The target is a protein from Nitrospirota that contains a tyrosine-specific protein phosphatase domain, and the sequence used may cover only part of it. The site consists mainly of loops and strands near its N-terminus, together with a proline-rich loop and a further loop leading into a strand. The binder is a 69-residue minibinder. All structures and binding effects described here are model predictions, not experimental findings.

Target sequence: MHFITDSLLVGNLEDAQKPPPFIHGMLIVAEEREVKPAPGFIHERVPLKEFGEADPLDVQKAIEWLERQPPSHQLMVCCRAGMGRSVSMVIAYLCCVKGMSYVDAVQLLKARRPGATPLPGLERTIKKVQQLRQARASQSHGHPQADEAGRNRAEGPDSR

Starting binder sequence: QNYVPLRVPVKVPDDAPPVFDGEALVRLRDGRTVTVPGVVVRDPDTGRWFVRFRLPEDEYAQVEEVTLQ

Here is the predicted structure of the unmutated complex.
């Protein structure tokens, strides 16, 4: 496992099975394995394919979970080897949540995690995630039709 | 030598001050025990207690247990 920032680490599935006690929570992004943390241990699972582009909706789910955690928590993002999927989610977090440029985020990951290899098309995927986040922010702060009885563009409230 | 900051949940008596000096007793996977100077802090947002201390970058992955002395 390696620290990327003071609050974020990347690791492999072996690290996830027996995390050191400073790891307050884990994000597991490997689709091929479930990890059962101890009862009460903070965790989330976002299954990603090992070899391919990540779905922007899955990336948004992963980085949103990281964003919700208290700043005092040290969190580990894990995939099988801790070099592709986990690194890519931390890069996406740095870009989308912390406003870091893609080039700088990749450089930081490679400096902190030897052998870091971001998923294919990650920069393009991150741009799509930024657009998703911008659209959600506009819906929350605009003149929302979704606040009117929970309807958005629904034709009728009783259609099921 | 490079050091990393660690924050480990600990149990602290209810009457303790919100910040105080404490020593972390660190047990490593190889069975060694080291005593490290630290600061015990109550997180004001969550009410949880952590001991904050630093370890070398080649040791922190070996931490198995941390207790407050």
């Amino acid at each position: 496992m390696h620290f990327i920032t003071d609050s974020l680490l990347v690791g492999n599935l072996e690290d996830a099975q027996k995390p050191p006690p400073f790891i307050h929570g884990m994000l597991i992004v490997a689709e091929e394995r479930e990890v059962k943390p101890a009862p009460g241990f903070i965790h989330e699972r976002v299954p990603l394919k090992e070899f391919g582009e990540a779905d922007p909706l899955d990336v948004q789910k992963a980085i949103e979970w990281l964003e919700r955690q208290p700043p005092s928590h040290q969190l580990m993002v894990c995939c099988r080897a801790g070099m592709g999927r986990s690194v890519s989610m931390v890069i996406a977090y740095l870009c989308c949540v912390k406003g870091m440029s893609y080039v700088d985020a990749v450089q930081l990951l490679k400096a902190r995690r030897p052998g870091a290899t971001p998923l294919p098309g990650l920069e393009r995927t991150i741009k799509k995630v930024q657009q998703l986040r911008q659209a959600r922010a506009s819906q929350s702060h605009g003149h929302p039709q979704a606040d009117e009885a929970g309807r958005n563009r629904a034709e009728g409230p009783d259609s099921r | 030598q490079n050091y990393v900051p660690l924050r480990v949940p600990v149990k602290v008596p209810d009457d303790a001050p919100p910040v105080f000096d404490g020593e972390a007793l660190v047990r490593l996977r190889d069975g060694r025990t080291v005593t490290v100077p630290g600061v015990v802090v109550r997180d004001p947002d969550t009410g949880r207690w952590f001991v904050r201390f630093r370890l070398p970058e080649d040791e922190y992955a070996q931490v198995e247990e941390v207790t407050l002395q």

In the starting complex, the binder's first strand lies along the site, with the backbone of Pro5 and Arg7 hydrogen-bonded to target Gln74. Binder Val4, Leu6, Val8, Tyr60 and Val63 cover a nonpolar surface formed by target Met1, Phe3, Pro21 and Phe22. Each candidate is compared with the baseline, the best design up to that point.

Bearing the E64L substitution, the binder is predicted to bind with about unchanged strength. Glu64, in the fifth strand, forms a salt bridge with target Lys18, whereas leucine only grazes target Pro21. The salt bridge appears to be worth little, as is common for charge pairs exposed to water, and the baseline stays as it is.

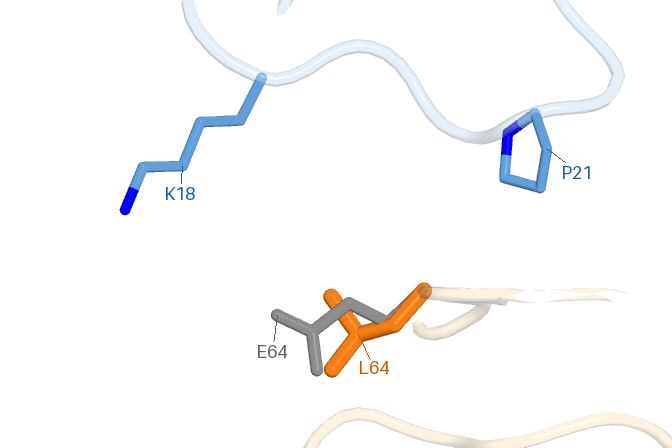
E64L near target Lys18 and Pro21, with the old side chain in gray, the new one in orange and target residues in blue. These views use one predicted model apiece and draw its polar contacts as dashes; the text goes by what most predictions agree on, which may be fewer bonds.

By the model's reckoning, the L6I+R7Y variant is a far weaker binder than the baseline. Binder Leu6 rests on target Phe3 and Phe22, while Arg7 hydrogen-bonds to target Asp6, Ser7 and Ser72 as well as Gln74. The variant cannot be placed reliably on the target. Branching close to the backbone at position 6, or losing arginine's polar reach at position 7, could each be responsible.

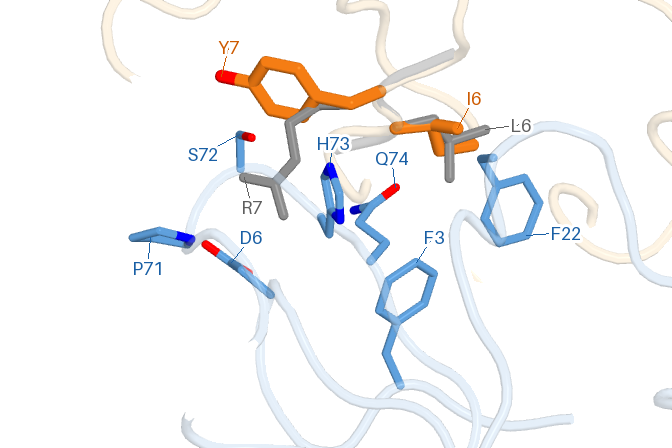
L6I+R7Y overlaid on the baseline pose, with target Phe3, Asp6, Phe22 and Pro71 to Gln74.

The E64N+E65A change seems to help predicted binding, and it becomes the baseline. Asn64 gives up the salt bridge to target Lys18, and both new residues merely brush target Pro21. No new contact explains the gain. Removing neighboring negative charges may suit this edge of the interface, but neither substitution can be credited separately.

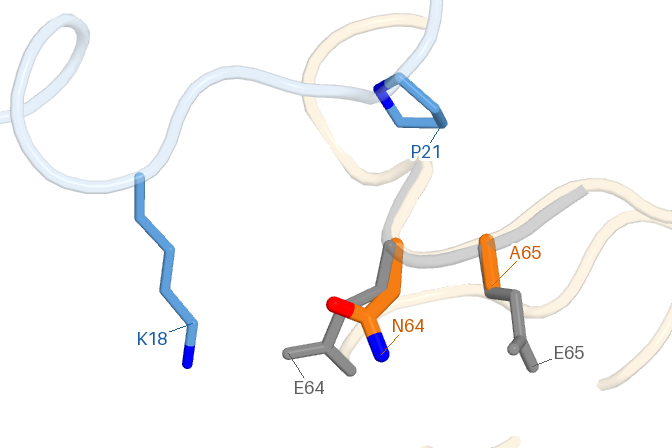
E64N+E65A beside target Lys18 and Pro21.

Should D43Q+Y60W be adopted, the target is expected to be held more weakly. Binder Asp43, in the third strand, hydrogen-bonds to target Ser72, which glutamine only leans against. In a binder loop, Trp60 keeps tyrosine's packing on target Phe3 and Phe22 but loses both the packing and the backbone hydrogen bond at Met1. Contact with target Asp6 also passes from binder Pro5 to Val4. The lost hydrogen bonds are a plausible cause, and the pair is dropped.

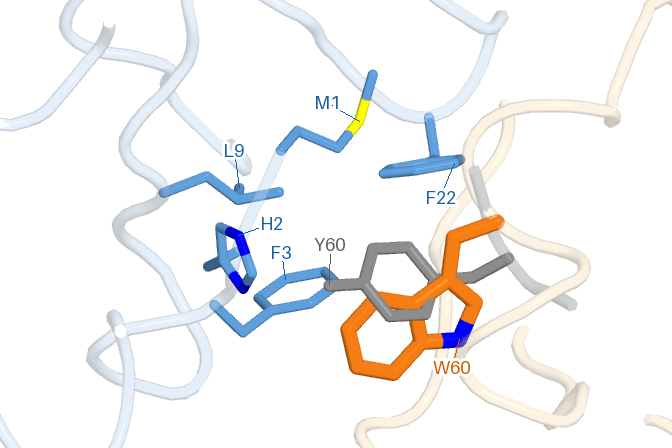
Y60W among target Met1, His2, Phe3, Leu9 and Phe22.

F50Q is worth a look, because it improves predicted binding. Phe50, in the fourth strand, lies against target His73, while glutamine makes only glancing contact with Ser72 and His73. Binder Arg7 also loses its hydrogen bonds to target Asp6 and Ser7, so the contacts do not account for the improvement. A polar side chain may simply fit better beside this polar loop. Gln50 is carried forward.

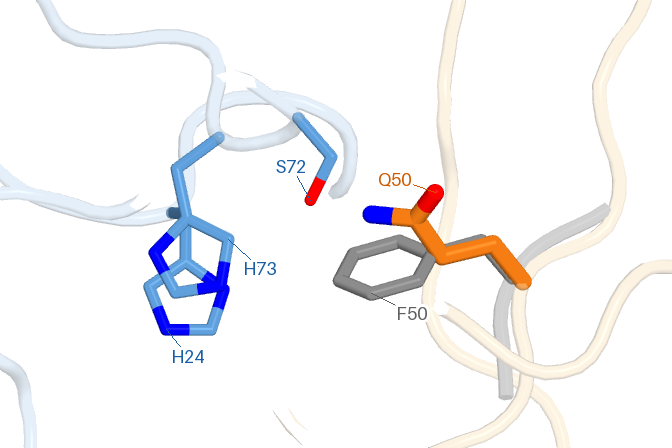
F50Q near target His24, Ser72 and His73.

Bearing the D45N+V63Y substitutions, the binder is predicted to bind far less strongly. Both residues lie in binder loops, Asp45 against target Pro70 and Val63 against target Pro21, and the variant has no dependable docked position. Tyrosine may be too bulky for the space valine fills, although the lost charge at position 45 could also matter.

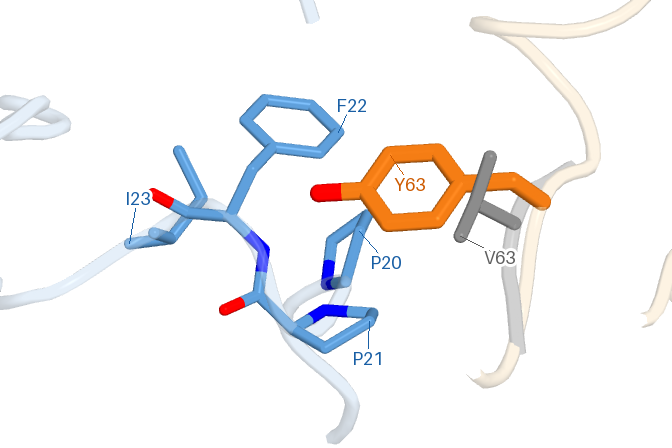
V63Y overlaid on the baseline pose, with target Pro20, Pro21, Phe22 and Ile23.

By the model's reckoning, R7T makes a much weaker binder than the baseline. At this stage Arg7 hydrogen-bonds to the backbone of target Pro71 and Ser72 and lies against Ser72 and Gln74. Threonine retains only the bond from its own backbone to Gln74. It is probably too short to reach the loop, which suggests that the backbone link alone is insufficient.

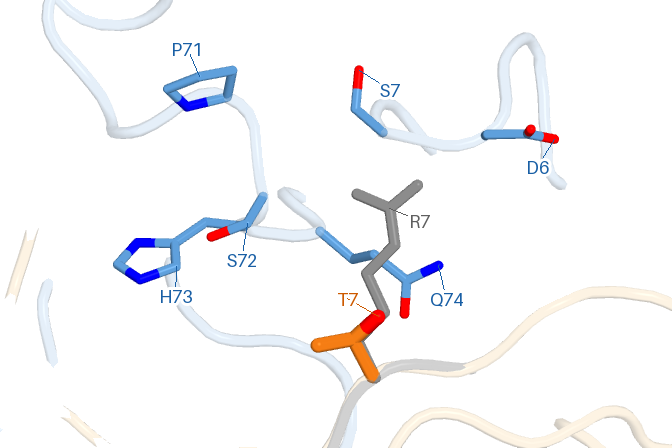
R7T with target Asp6, Ser7 and Pro71 to Gln74.

The N64L change seems to do nothing appreciable to predicted binding, and Asn64 stays. Asparagine and leucine both sit at the fringe of target Pro21. As with E64L, side-chain polarity appears to matter little at this peripheral position.

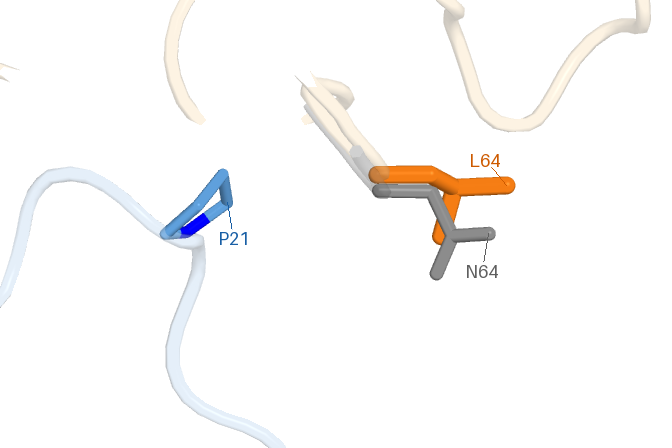
N64L beside target Pro21.

Should R48E be adopted, the target is predicted to be held more tightly. Arg48, in the fourth strand, hydrogen-bonds to target His24 in the starting design but has no stable partner in the current baseline. Glutamate forms a hydrogen bond with target His73. A carboxylate is a good acceptor for a histidine NH, so the gain plausibly comes from replacing an idle charge with an engaged one. Glu48 joins the baseline.

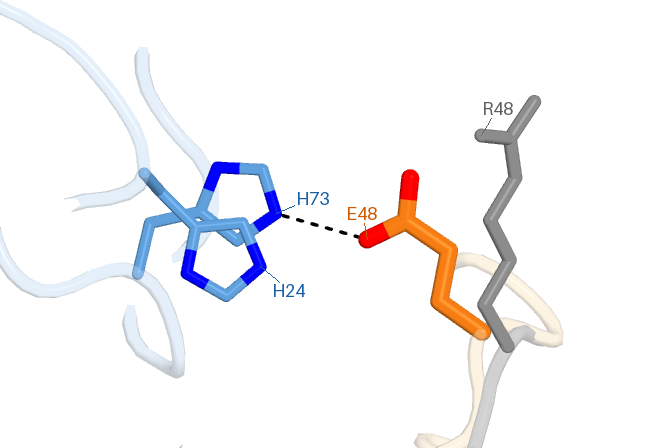
R48E near target His24 and His73.

R29K+D45N is worth a look, because it sharply impairs predicted binding. Arg29, in a binder loop, hydrogen-bonds to the backbone of target Lys18, a contact that lysine does not keep. Position 45 has no lasting target contact before or after. The binder shifts, losing the bond from its Asp43 to target Ser72 and the packing of its Thr46 on target Pro70. Arg29 may anchor one edge, but D45N occurs in both this and an earlier unfavorable pair and could be disturbing its own loop.

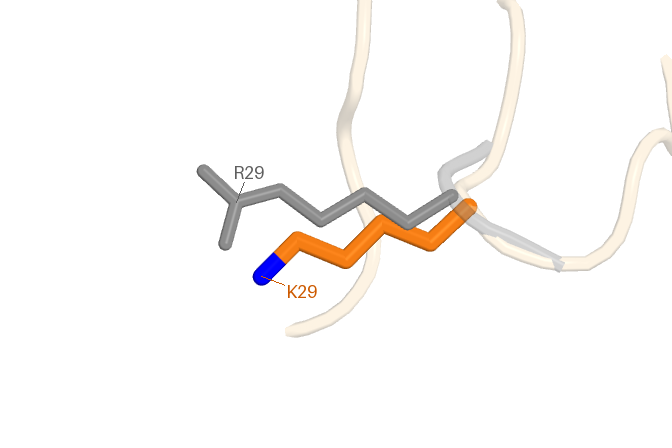
R29K, with the previous binder overlaid on the new pose and no target residue close enough to draw.

Bearing the L6K substitution, the binder is expected to bind the target far less strongly. The packing of Leu6 on target Phe3 and Phe22 gives way to a complex the model cannot settle. This single substitution shows that position 6 matters in its own right, probably because burying a charge against aromatic rings costs hydration that nothing repays.

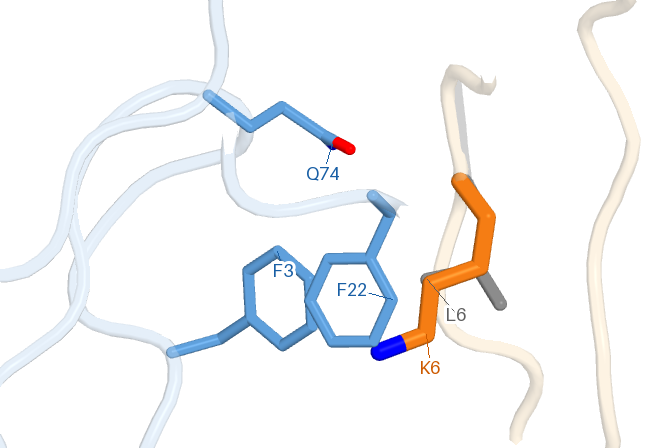
L6K overlaid on the baseline pose, with target Phe3, Phe22 and Gln74.

By the model's reckoning, the V8I+Y60V variant falls far below the baseline as a binder, and its placement is uncertain. Binder Val8 sits against target Pro21 and Phe22, where isoleucine's extra carbon might crowd the fit. Valine at position 60 lacks the ring and hydroxyl with which tyrosine can cover target Met1, Phe3 and Phe22 and bond to Met1. Either change could undermine the nonpolar patch.

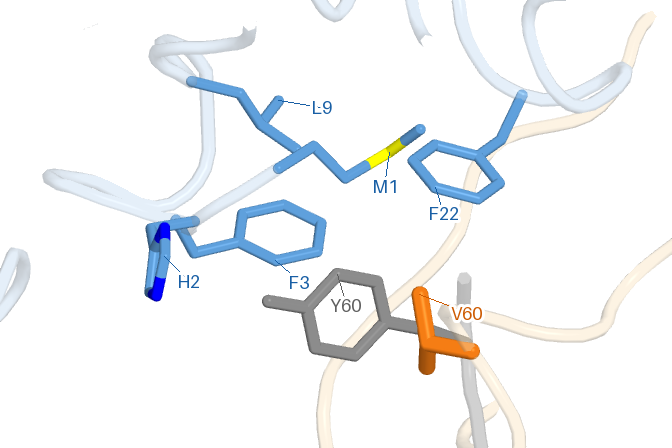
Y60V overlaid on the baseline pose, with target Met1, His2, Phe3, Leu9 and Phe22.

The L6E+D43S change seems to hurt predicted binding severely, leaving no well-defined complex. Glutamate replaces the leucine facing target Phe3 and Phe22, and serine shortens the side chain that bonds to target Ser72. Given L6K, a charge at position 6 is a likely cause, though D43S may contribute.

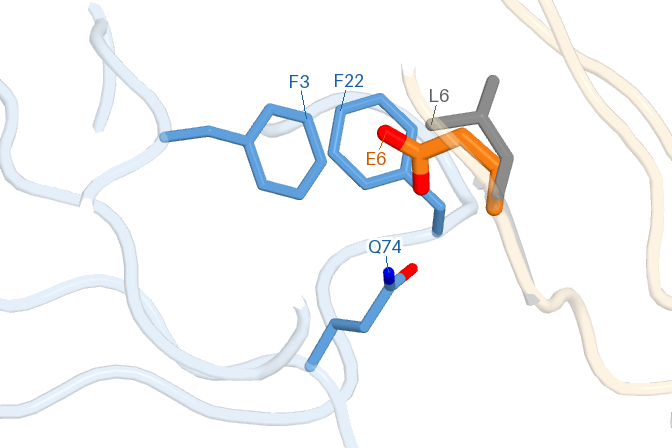
L6E overlaid on the baseline pose, with target Phe3, Phe22 and Gln74.

Should R7F be adopted, the target is expected to be held much more weakly. Phenylalanine preserves the backbone bond and packing at target Gln74 but cannot reproduce arginine's hydrogen bond to the Pro71 backbone. The bonds from binder Arg29 to target Lys18 and from binder Glu48 to target His73 also disappear. Together with R7T, this suggests that position 7 needs both length and a hydrogen-bond donor.

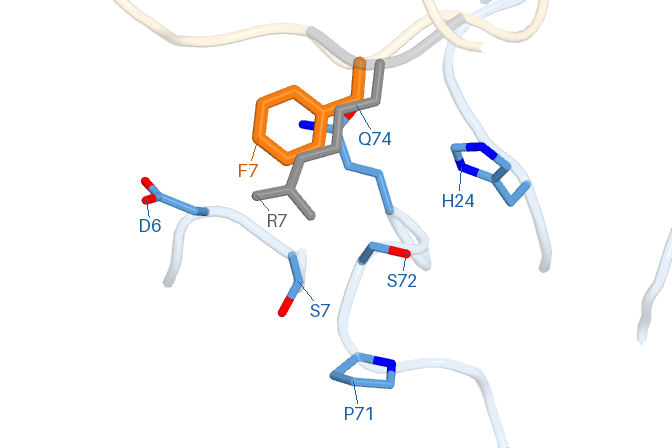
R7F with target Asp6, Ser7, His24, Pro71, Ser72 and Gln74.

D45E+V63S is worth a look, because it greatly impairs predicted binding. Binder Asp45 has no persistent target contact, Val63 rests on target Pro21, and the variant finds no convincing position. A small polar serine would cover the proline ring poorly. However, every change at position 63 is paired with one at position 45, so their effects remain entangled.

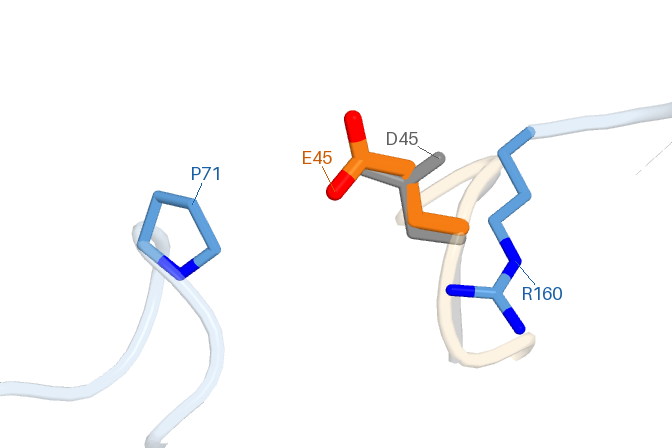
D45E overlaid on the baseline pose, with target Pro71 and Arg160.

Bearing the L6E+Y60H substitutions, the binder is predicted to bind far less strongly, with no reliable docking. Binder Leu6 and Tyr60 both cover target Phe3 and Phe22, and both replacements are more polar. Histidine is probably also too short to keep the bond to target Met1, but its cost cannot be separated from that of the glutamate.

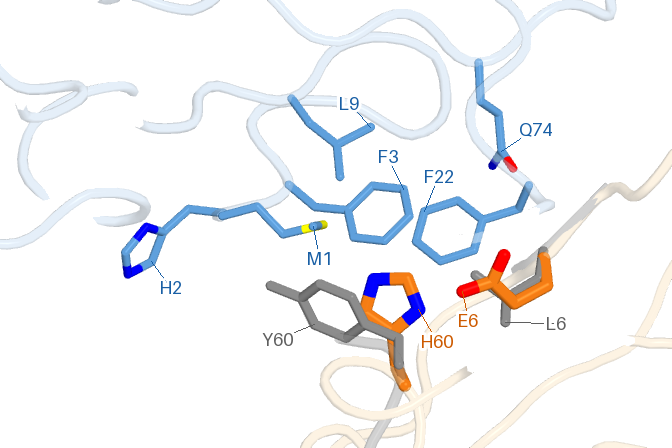
L6E+Y60H overlaid on the baseline pose, with target Met1, His2, Phe3, Leu9, Phe22 and Gln74.

By the model's reckoning, L6N+E57Y gives a far weaker binder, again without a trustworthy pose. Glu57, in a binder loop, only skims target Arg112, whereas Leu6 is central to the aromatic patch. Asparagine is close to leucine in size, so even neutral polarity may be unwelcome here, although Tyr57 is not tested separately.

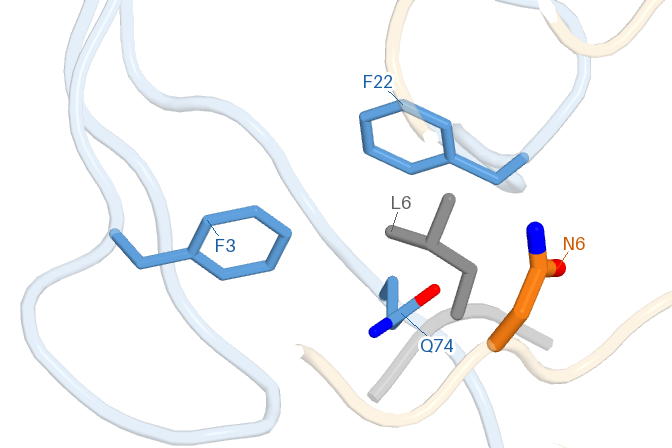
L6N with target Phe3, Phe22 and Gln74.

The N64G change seems to hurt predicted binding greatly. Glycine loses asparagine's marginal contact with target Pro21, and the bonds from binder Glu48 to target His73 and from binder Gln50 to the target Ser72 backbone vanish. Since glutamate, leucine and asparagine are all tolerated at position 64, the likely explanation is that glycine's flexibility loosens the strand and disturbs the binder more widely.

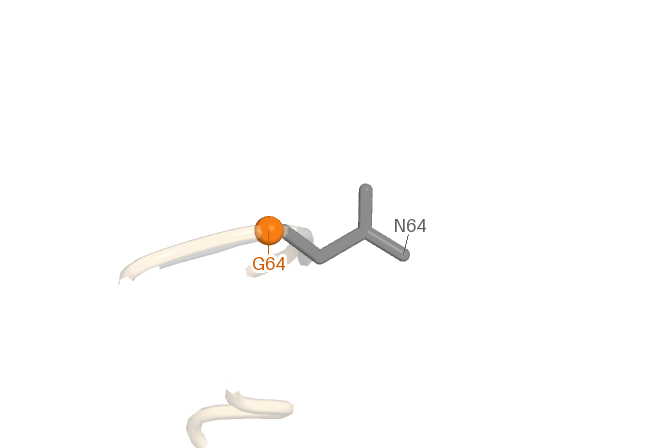
N64G, with the previous binder overlaid on the new pose and no target residue close enough to draw.

The best design overall carries R48E+F50Q+E64N+E65A. It is predicted to bind far better than the starting design, and its interface is modelled with confidence.

Final binder sequence: QNYVPLRVPVKVPDDAPPVFDGEALVRLRDGRTVTVPGVVVRDPDTGEWQVRFRLPEDEYAQVNAVTLQ

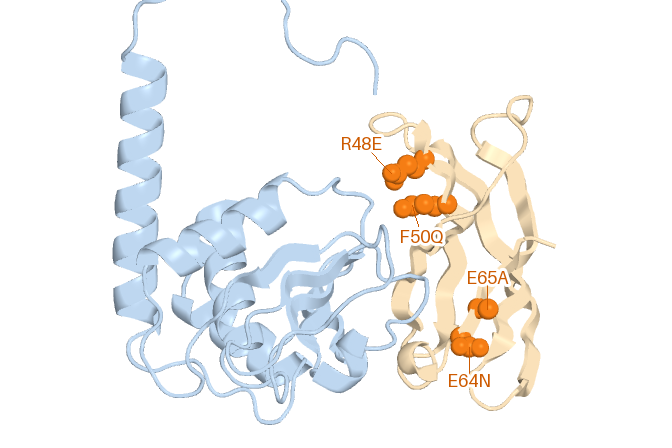
The final complex, with the target in pale blue, the binder in pale orange and side chains that differ from the start as orange spheres.

The predictions favor a binder whose first strand hydrogen-bonds through its backbone to target Gln74, with leucine at position 6 against target Phe3 and Phe22 and arginine at position 7 reaching the target Pro71 backbone. Val4, Val8, Tyr60 and Val63 complete the nonpolar cover, and Arg29 and Asp43 add hydrogen bonds at the edges, although none of these is tested alone. Beside target Ser72 and His73, the model prefers polar partners, glutamate at position 48 and glutamine at position 50. Asn64 with Ala65 is favored, and a salt bridge to target Lys18 appears dispensable. The predictions argue against charged or polar residues at position 6, short or aromatic replacements for Arg7, and glycine at position 64. Changes at position 45 also warrant caution, since every pair that includes one fares badly.